# Nanobody interface with a DNA-binding protein

The target is a DNA-binding protein, or possibly one domain of it: MAEIISSVTPWSDISMKSYQWLDECLQKQPSTEKEFQSAWQAYKYLICGKMYAYIGIDDRNGRPIITLKLEPAFSDMLRSKYEDIVPGYYMNKLHWSTVYLDGNVPQDVLADIVYASYKLVRSSLSKKVQQEILKK

The starting binder is a nanobody (VHH): QVQLVESGGGLVQPGGSLRLSCAASGSISSFQAVGWYRQAPGEQRESVASMTKGGRTIYADSVKGRFTISRDNAKNTVALQMNSLKPEDTAVYYCHAQRLRDARFYDYWGQGTQVTVSS

The two are predicted to dock like this:
Amino acid sequence: MAEIISSVTPWSDISMKSYQWLDECLQKQPSTEKEFQSAWQAYKYLICGKMYAYIGIDDRNGRPIITLKLEPAFSDMLRSKYEDIVPGYYMNKLHWSTVYLDGNVPQDVLADIVYASYKLVRSSLSKKVQQEILKK
Amino acid sequence: QVQLVESGGGLVQPGGSLRLSCAASGSISSFQAVGWYRQAPGEQRESVASMTKGGRTIYADSVKGRFTISRDNAKNTVALQMNSLKPEDTAVYYCHAQRLRDARFYDYWGQGTQVTVSS
């Protein structure tokens, strides 16, 4: 009856159904491309070849996660408020944060985090590319 | 620049074993993932085994229980122990590494080593 996520079960086959709302939130960000990464069984979300988030499994504990690039000050504030937000374990910890999706971070907070991450990485693109993405 | 060089391929009878090795020119501990892919004639390249930076191993269903991936960070090598080999395992095997830098992924591939399982 209850579904158990394990290290032998591909994340993409089981967990994405549970987080369809988050996947849709990510894919609504303009010019976002979704890509499956077989080497570590995760869905990456990119803008113009740069990843701003991925959904997958924490290697250490098997919990479902989203890991996102965030401004360090914003990330520090989030981690001080939510115990389910931690530094990105296998990423540059200054710039990457992990949210446990089976925890208590509210959906509206997670949506704000997605948008903040998207904006941060979008801002690293050339001004011409940014304008093409944002066409009025 | 990262270079990956495979060795250990060859001809083996069904039920036999081979050990593939991949030497990296750079620090293997910095990669988000390392692993092995294979490609048979007329087929697409497919993932065989991979290991994440944190040590989680991922195997294709067709090789689970027969193949074991390992790495040695000090020697900058990745290995694939292949046991109970079947004719269906015949392919060119490629070492693969993936690095993340400035939010972009970089994939590095070896030249490949032939594995032939034939009666």

The site is made mostly of strands and loops. The binder's CDR2 lies against target Ala39, Trp40, Gln41, Asp59 and Tyr90, while its CDR3 reaches from target Trp40 and Met91 to Lys44, Cys48, Lys50 and Met51. CDR1 and the framework add contacts with target Ser38, Ala39 and Tyr90. Numbering runs sequentially along each chain and follows no antibody scheme.

All structures and binding outcomes here are computed predictions, and none is measured experimentally. Each mutant is built from and compared with the parent, the best design so far, which at first is the starting nanobody.

## CDR3 along target Trp40 and Lys50

The edit p.Phe105Val is predicted to destabilize the complex severely. In the parent, the ring of binder Phe105 rests against target Trp40, Lys44 and Met51, which offer an aromatic face and long, largely nonpolar side chains. Valine is also hydrophobic, but it is short and branched and probably cannot span this surface. The mutant has no reliable modelled placement on the target, so its contacts are unknown.

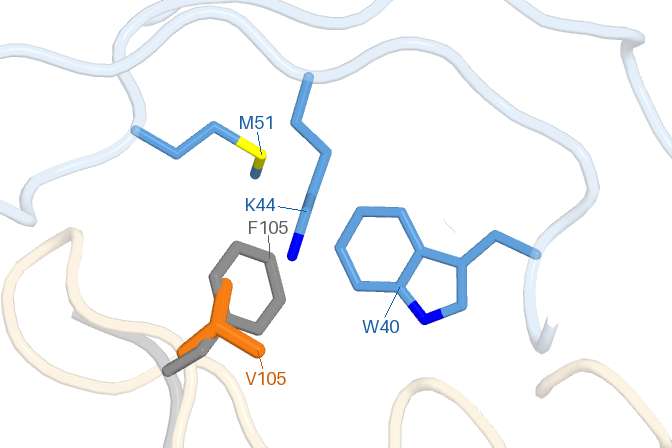
The edit p.Phe105Val, with the old side chain in gray, the new one in orange, and target Trp40, Lys44 and Met51 in blue. Here and below, any dashes link polar atoms that lie close in one sampled model; the text goes by what most predictions agree on, which may be fewer bonds.

With p.Phe105Tyr, the mutant is far inferior by the score. Tyrosine keeps the ring and adds only a hydroxyl, yet the binding mode again becomes uncertain. The hydroxyl may crowd the patch or be buried without a partner. Together with valine, this suggests that both the size and the nonpolar edge of phenylalanine matter.

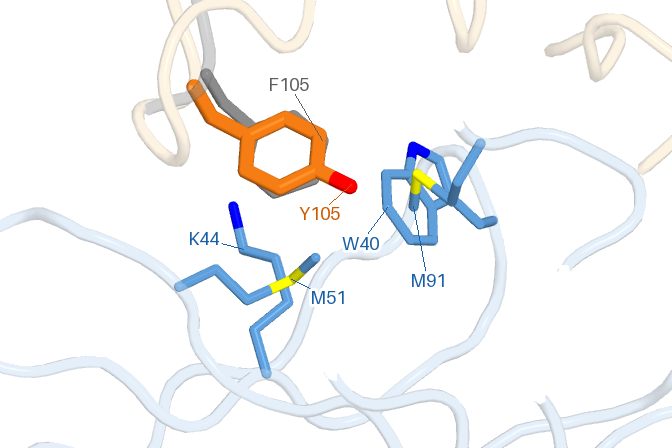
The edit p.Phe105Tyr beside target Trp40, Lys44, Met51 and Met91.

One residue earlier, p.Arg104Asp is predicted to destabilize the complex greatly. Binder Arg104 hydrogen bonds to the backbone of target Cys48 and lies along target Lys50, despite their like charges. Aspartate might seem a natural partner for that lysine, but the mutant yields no trustworthy arrangement. A short acid cannot donate the hydrogen bond and probably supplies little of arginine's packing.

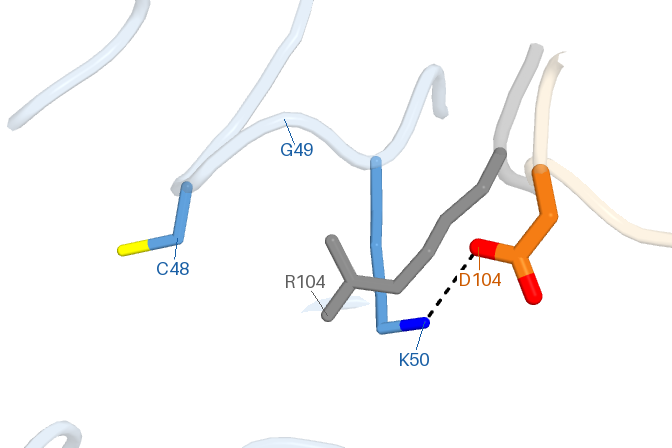
The edit p.Arg104Asp with target Cys48, Gly49 and Lys50.

The neutral replacement p.Arg104Gln is inferior by the score. Glutamine still lies against target Lys50 and removes the like-charge pairing, but the bond to the target Cys48 backbone is gone. Arginine's reach to that backbone appears to be worth more than any repulsion costs.

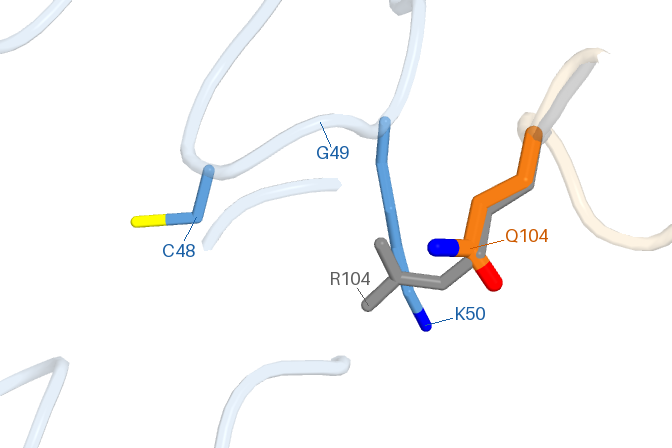
Target Cys48, Gly49 and Lys50 around p.Arg104Gln.

## CDR2 around target Asp59

In CDR2, p.Arg56Gln is predicted to destabilize the complex. Binder Arg56 lies against target Asp59, forms a salt bridge with it and hydrogen bonds to the backbone of target Trp40. Glutamine retains only the packing, and binder Thr52 also stops packing against target Asp59. The missing charge and backbone bond are the likely cost.

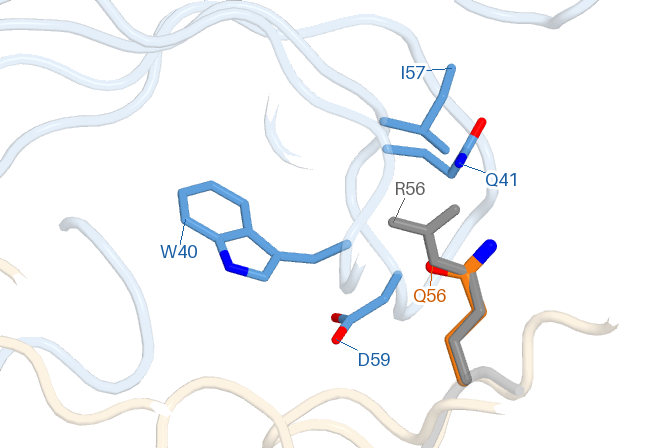
The edit p.Arg56Gln with target Trp40, Gln41, Ile57 and Asp59.

The mutant carrying p.Thr52Ser is inferior to the parent by the score. Binder Thr52 touches target Trp40 and Asp59 and hydrogen bonds to the latter. Serine, a methyl group smaller, keeps that bond and the tryptophan contact but no longer packs against the aspartate.

Nearby, binder Ala33 loses its contact with target Ala39, binder Ser50 loses its bond to that residue's backbone, and binder Ile58 leaves target Trp40. A new bond from binder Lys53 to the target Tyr90 backbone and new packing of binder Arg56 against target Gln41 apparently do not compensate.

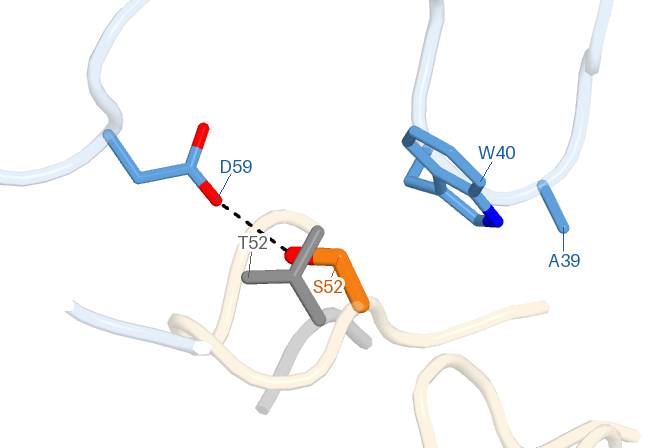
The edit p.Thr52Ser near target Ala39, Trp40 and Asp59.

A large destabilization is predicted for p.Gly54Lys. Binder Gly54 only grazes target Asp59 and Tyr90. A lysine here could in principle pair with the aspartate, but the mutant cannot be placed on the target with confidence. The loop may need glycine's backbone freedom, or it may lack room for a long side chain. The contacts do not settle which.

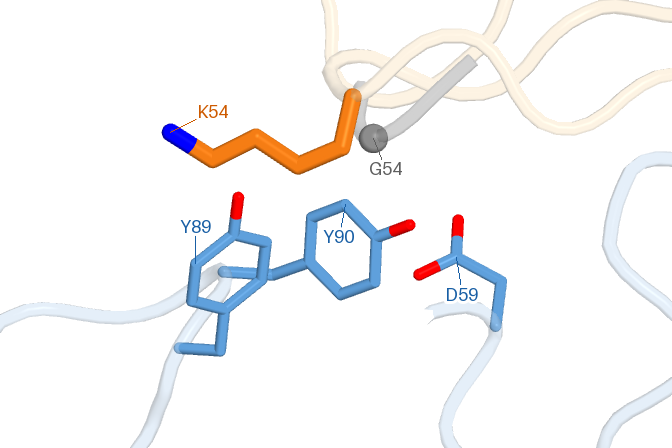
The edit p.Gly54Lys with target Asp59, Tyr89 and Tyr90.

By the score, p.Arg56Leu gives an inferior mutant. Leucine touches target Asp59 but can form neither the salt bridge nor the bond to the target Trp40 backbone. Binder Thr52 again loses its packing against the aspartate. Nonpolar bulk seems a poor substitute for a positive charge beside this carboxylate.

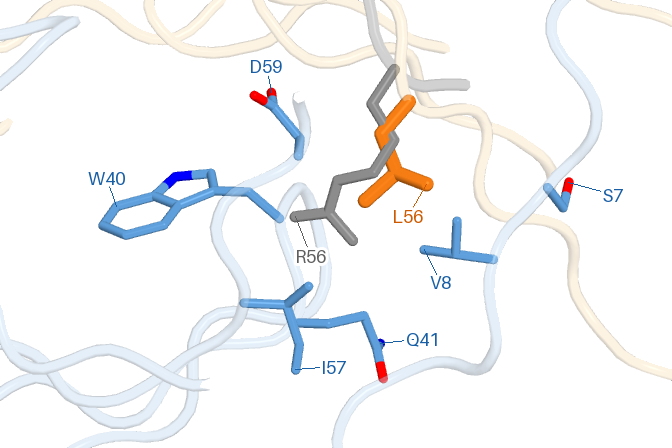
The edit p.Arg56Leu among target residues including Trp40, Gln41, Ile57 and Asp59.

The edit p.Thr52Asn is predicted to destabilize the complex. Asparagine preserves the hydrogen bond to target Asp59 but gives up threonine's packing against both that residue and target Trp40. Binder Ala33 and Ser50 lose the same contacts as in the serine mutant, and binder Lys53 comes away from target Tyr90. A hydrogen bond alone appears insufficient at this position, where packing may also help seat the neighboring residues.

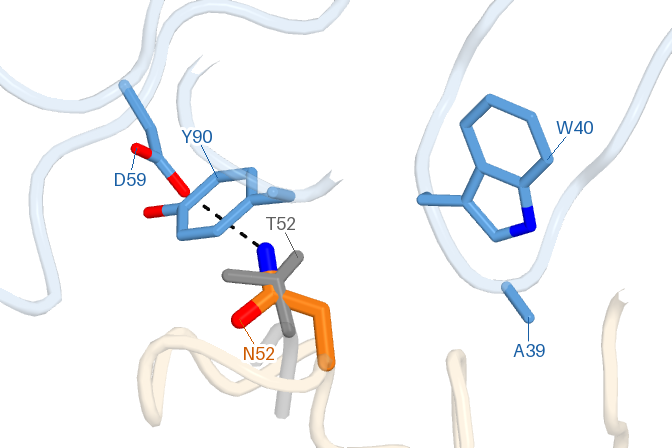
Target Ala39, Trp40, Asp59 and Tyr90 around p.Thr52Asn.

With p.Arg56Met, the result is inferior by the score. Methionine is long and flexible like arginine, yet it keeps only the packing against target Asp59, while binder Thr52 loses its own packing there. Glutamine, leucine and methionine share this pattern, which points to arginine's charged, hydrogen-bonding tip as the useful part.

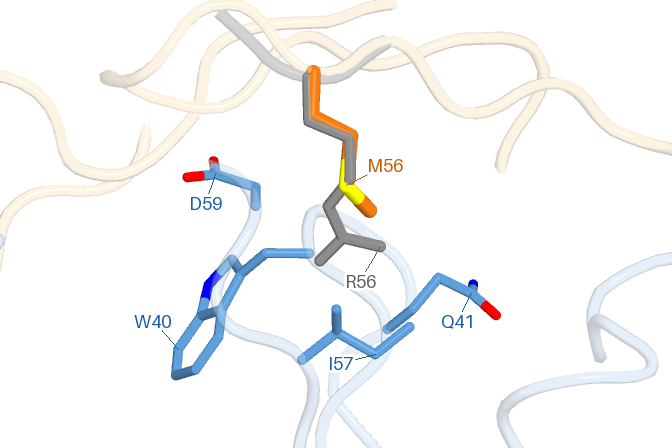
The edit p.Arg56Met beside target Trp40, Gln41, Ile57 and Asp59.

## CDR3 and CDR1 at target Met51 and Met91

In CDR3, p.Ala103Tyr is predicted to destabilize the complex strongly. Binder Ala103 sits against target Lys50, and its backbone hydrogen bonds to the backbone of target Met51. No dependable bound structure emerges for the mutant. With the main chains so close, a bulky ring may be hard to fit without disturbing their pairing.

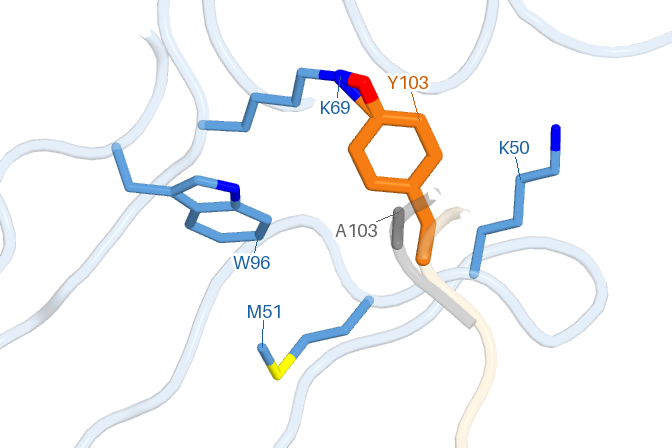
The edit p.Ala103Tyr with target Lys50, Met51, Lys69 and Trp96.

In CDR1, p.Gln32Phe is predicted to stabilize the complex. Binder Gln32 hydrogen bonds to the backbone of target Tyr90, whereas phenylalanine settles against target Trp40 and Met91. Covering these nonpolar side chains plausibly outweighs the lost bond, even though binder Ala33 also leaves target Ala39 and binder Ile58 leaves target Trp40. This mutant becomes the parent.

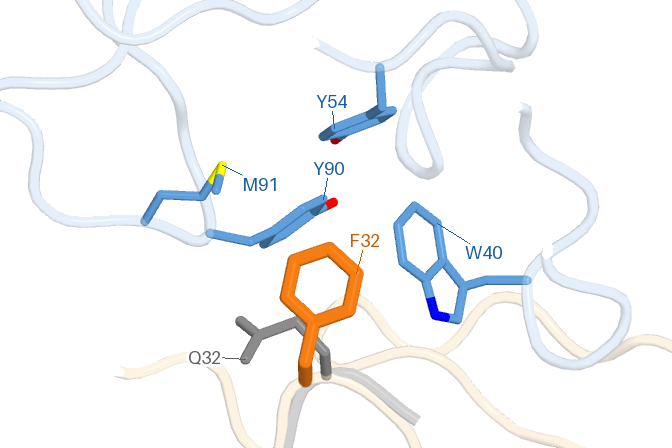
The edit p.Gln32Phe with target Trp40, Tyr54, Tyr90 and Met91.

## CDR2 and CDR3 facing target Gln37 to Trp40

Added to the Phe32 parent, p.Ser50Asp is inferior by the score. Binder Ser50, in CDR2, touches target Ala39 and hydrogen bonds to its backbone. Aspartate keeps the packing but bonds to target Ser38 instead.

The effects spread to the other loops. Binder Gln98 bonds to target Gln37 in place of Trp40, and binder Phe105 loses contact with that tryptophan, although binder Phe32 gains a backbone hydrogen bond with it. The larger, charged side chain may shift how the whole nanobody sits.

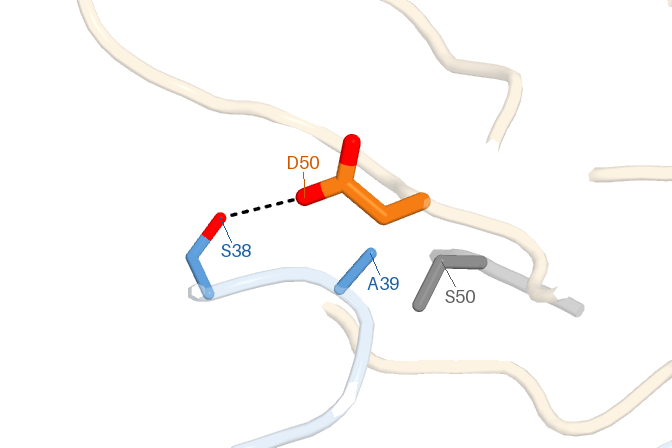
The edit p.Ser50Asp next to target Ser38 and Ala39.

The CDR2 edit p.Thr52Arg gives a mutant that is superior by the score. Where threonine packs against target Asp59 and hydrogen bonds to it, arginine forms a salt bridge, stays against target Trp40 and extends to target Tyr90. Binder Ile58 regains target Trp40, and binder Arg56 now touches target Arg60.

Unlike serine or asparagine, arginine offers both a complementary charge and a long surface for the aromatic rings, which probably explains the difference. The parent now carries Phe32 and Arg52.

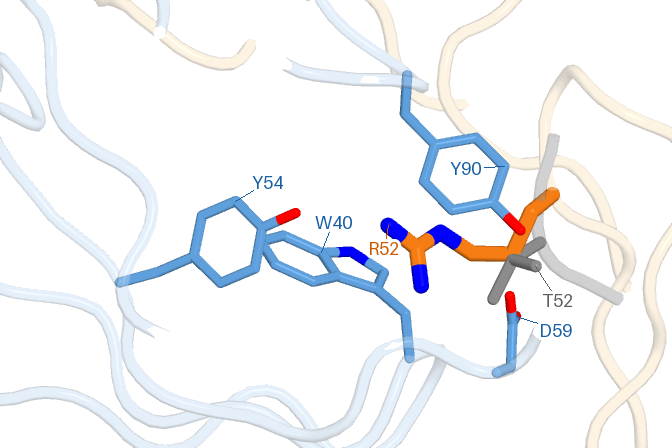
The edit p.Thr52Arg among target Trp40, Tyr54, Asp59 and Tyr90.

Near the base of CDR3, p.Gln98Thr is predicted to destabilize the complex. Binder Gln98 hydrogen bonds to target Trp40 in the parent, while threonine makes no persistent contact with the target. It is polar too, but probably too short to cross the gap.

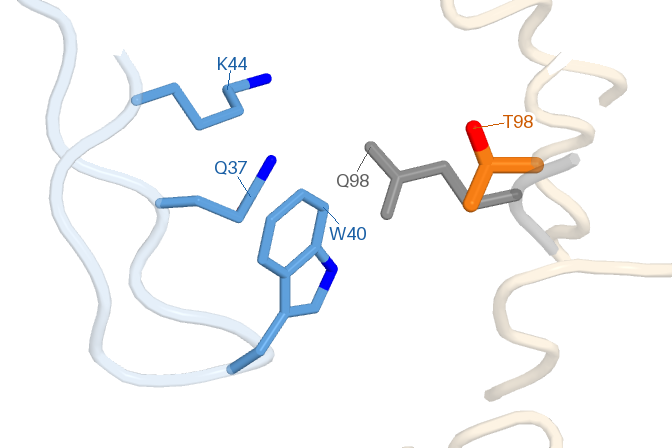
The edit p.Gln98Thr with target Gln37, Trp40 and Lys44.

At the same position, p.Gln98Met is far inferior by the score. Methionine reaches target Trp40 but replaces the hydrogen bond with simple packing. Binder Arg56 also loses its salt bridge to target Asp59, while binder Lys53 gains contact with target Tyr90. The position seems to need both length and polarity, and the distant salt bridge may account for part of the large drop.

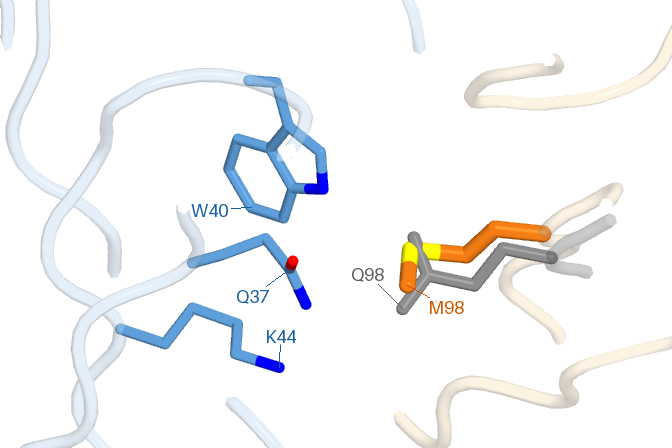
Target Gln37, Trp40 and Lys44 around p.Gln98Met.

## CDR3 beside target Lys50 and Lys69

The edit p.Ala103Asp is predicted to stabilize the complex. Aspartate keeps alanine's contact with target Lys50 and its backbone pairing with target Met51, and it adds packing and a salt bridge with target Lys69. In the binder's framework, Tyr37 makes a hydrogen bond to target Ser38 that the parent lacks. A compact acid seems to suit this lysine-lined spot in a way that tyrosine's ring does not. Asp103 joins Phe32 and Arg52 in the parent.

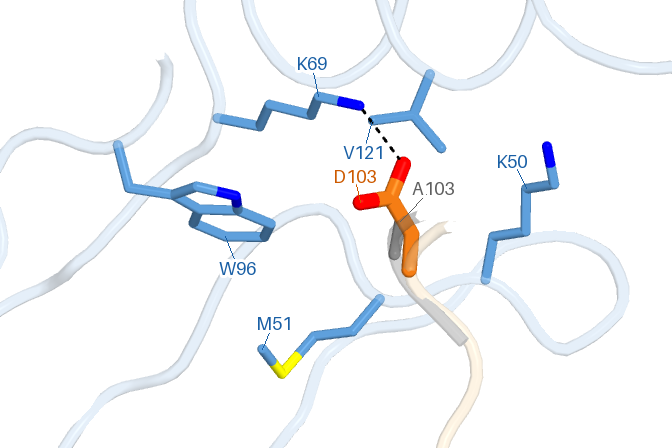
The edit p.Ala103Asp with target Lys50, Met51, Lys69, Trp96 and Val121.

The neighboring edit p.Asp102Tyr leaves the mutant far inferior by the score. Binder Asp102 forms a salt bridge with target Lys50, which an uncharged tyrosine cannot replace. The mutant's position on the target is too uncertain to read contacts from, so lost charge, added bulk or both could be responsible.

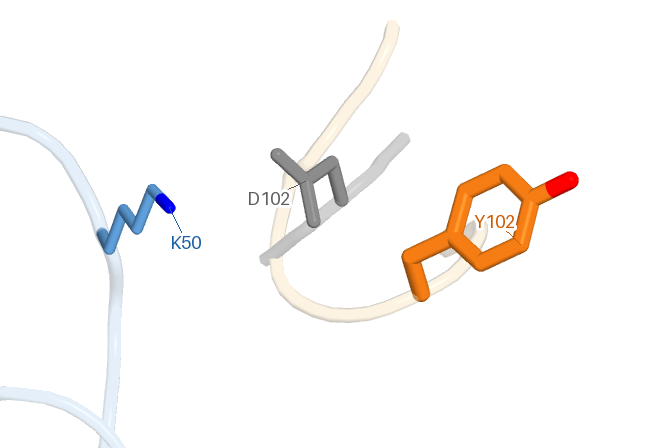
The edit p.Asp102Tyr beside target Lys50.

## The whole interface

The best design combines p.Gln32Phe, p.Thr52Arg and p.Ala103Asp. It is far superior to the starting nanobody by the score, and its interface is predicted with confidence.

Its sequence is: QVQLVESGGGLVQPGGSLRLSCAASGSISSFFAVGWYRQAPGEQRESVASMRKGGRTIYADSVKGRFTISRDNAKNTVALQMNSLKPEDTAVYYCHAQRLRDDRFYDYWGQGTQVTVSS

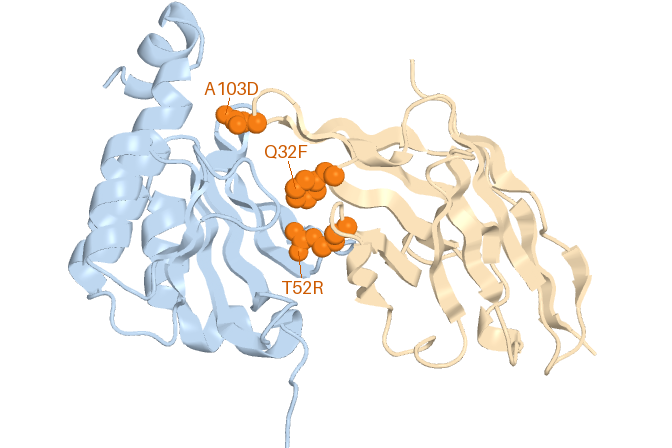
The final complex, with the target in pale blue, the binder in pale orange and the side chains that differ from the start as orange spheres.

The predictions favor a binder that covers the nonpolar surface around target Trp40. Phenylalanine suits binder position 32, where it also meets target Tyr90 and Met91, and binder position 105, where it also meets target Lys44 and Met51. Polar groups are preferred alongside these rings, with binder Gln98 bonding to target Trp40 and the small binder Ser50 bonding to the backbone of target Ala39.

Around that center, the predictions mostly favor matched charges. Arginines at binder positions 52 and 56 pair with target Asp59, and aspartates at binder positions 102 and 103 pair with target Lys50 and Lys69, respectively. Binder Arg104 is worth keeping despite the nearby lysine, probably because it reaches the backbone of target Cys48.

On the binder, the predictions argue against tyrosine at 102, 103 or 105, valine at 105, lysine in place of Gly54, and aspartate at 50 or 104. They also disfavor uncharged replacements for Arg56 or Arg104, side chains that pack less at 52, and giving up either the reach or the hydrogen bond of Gln98.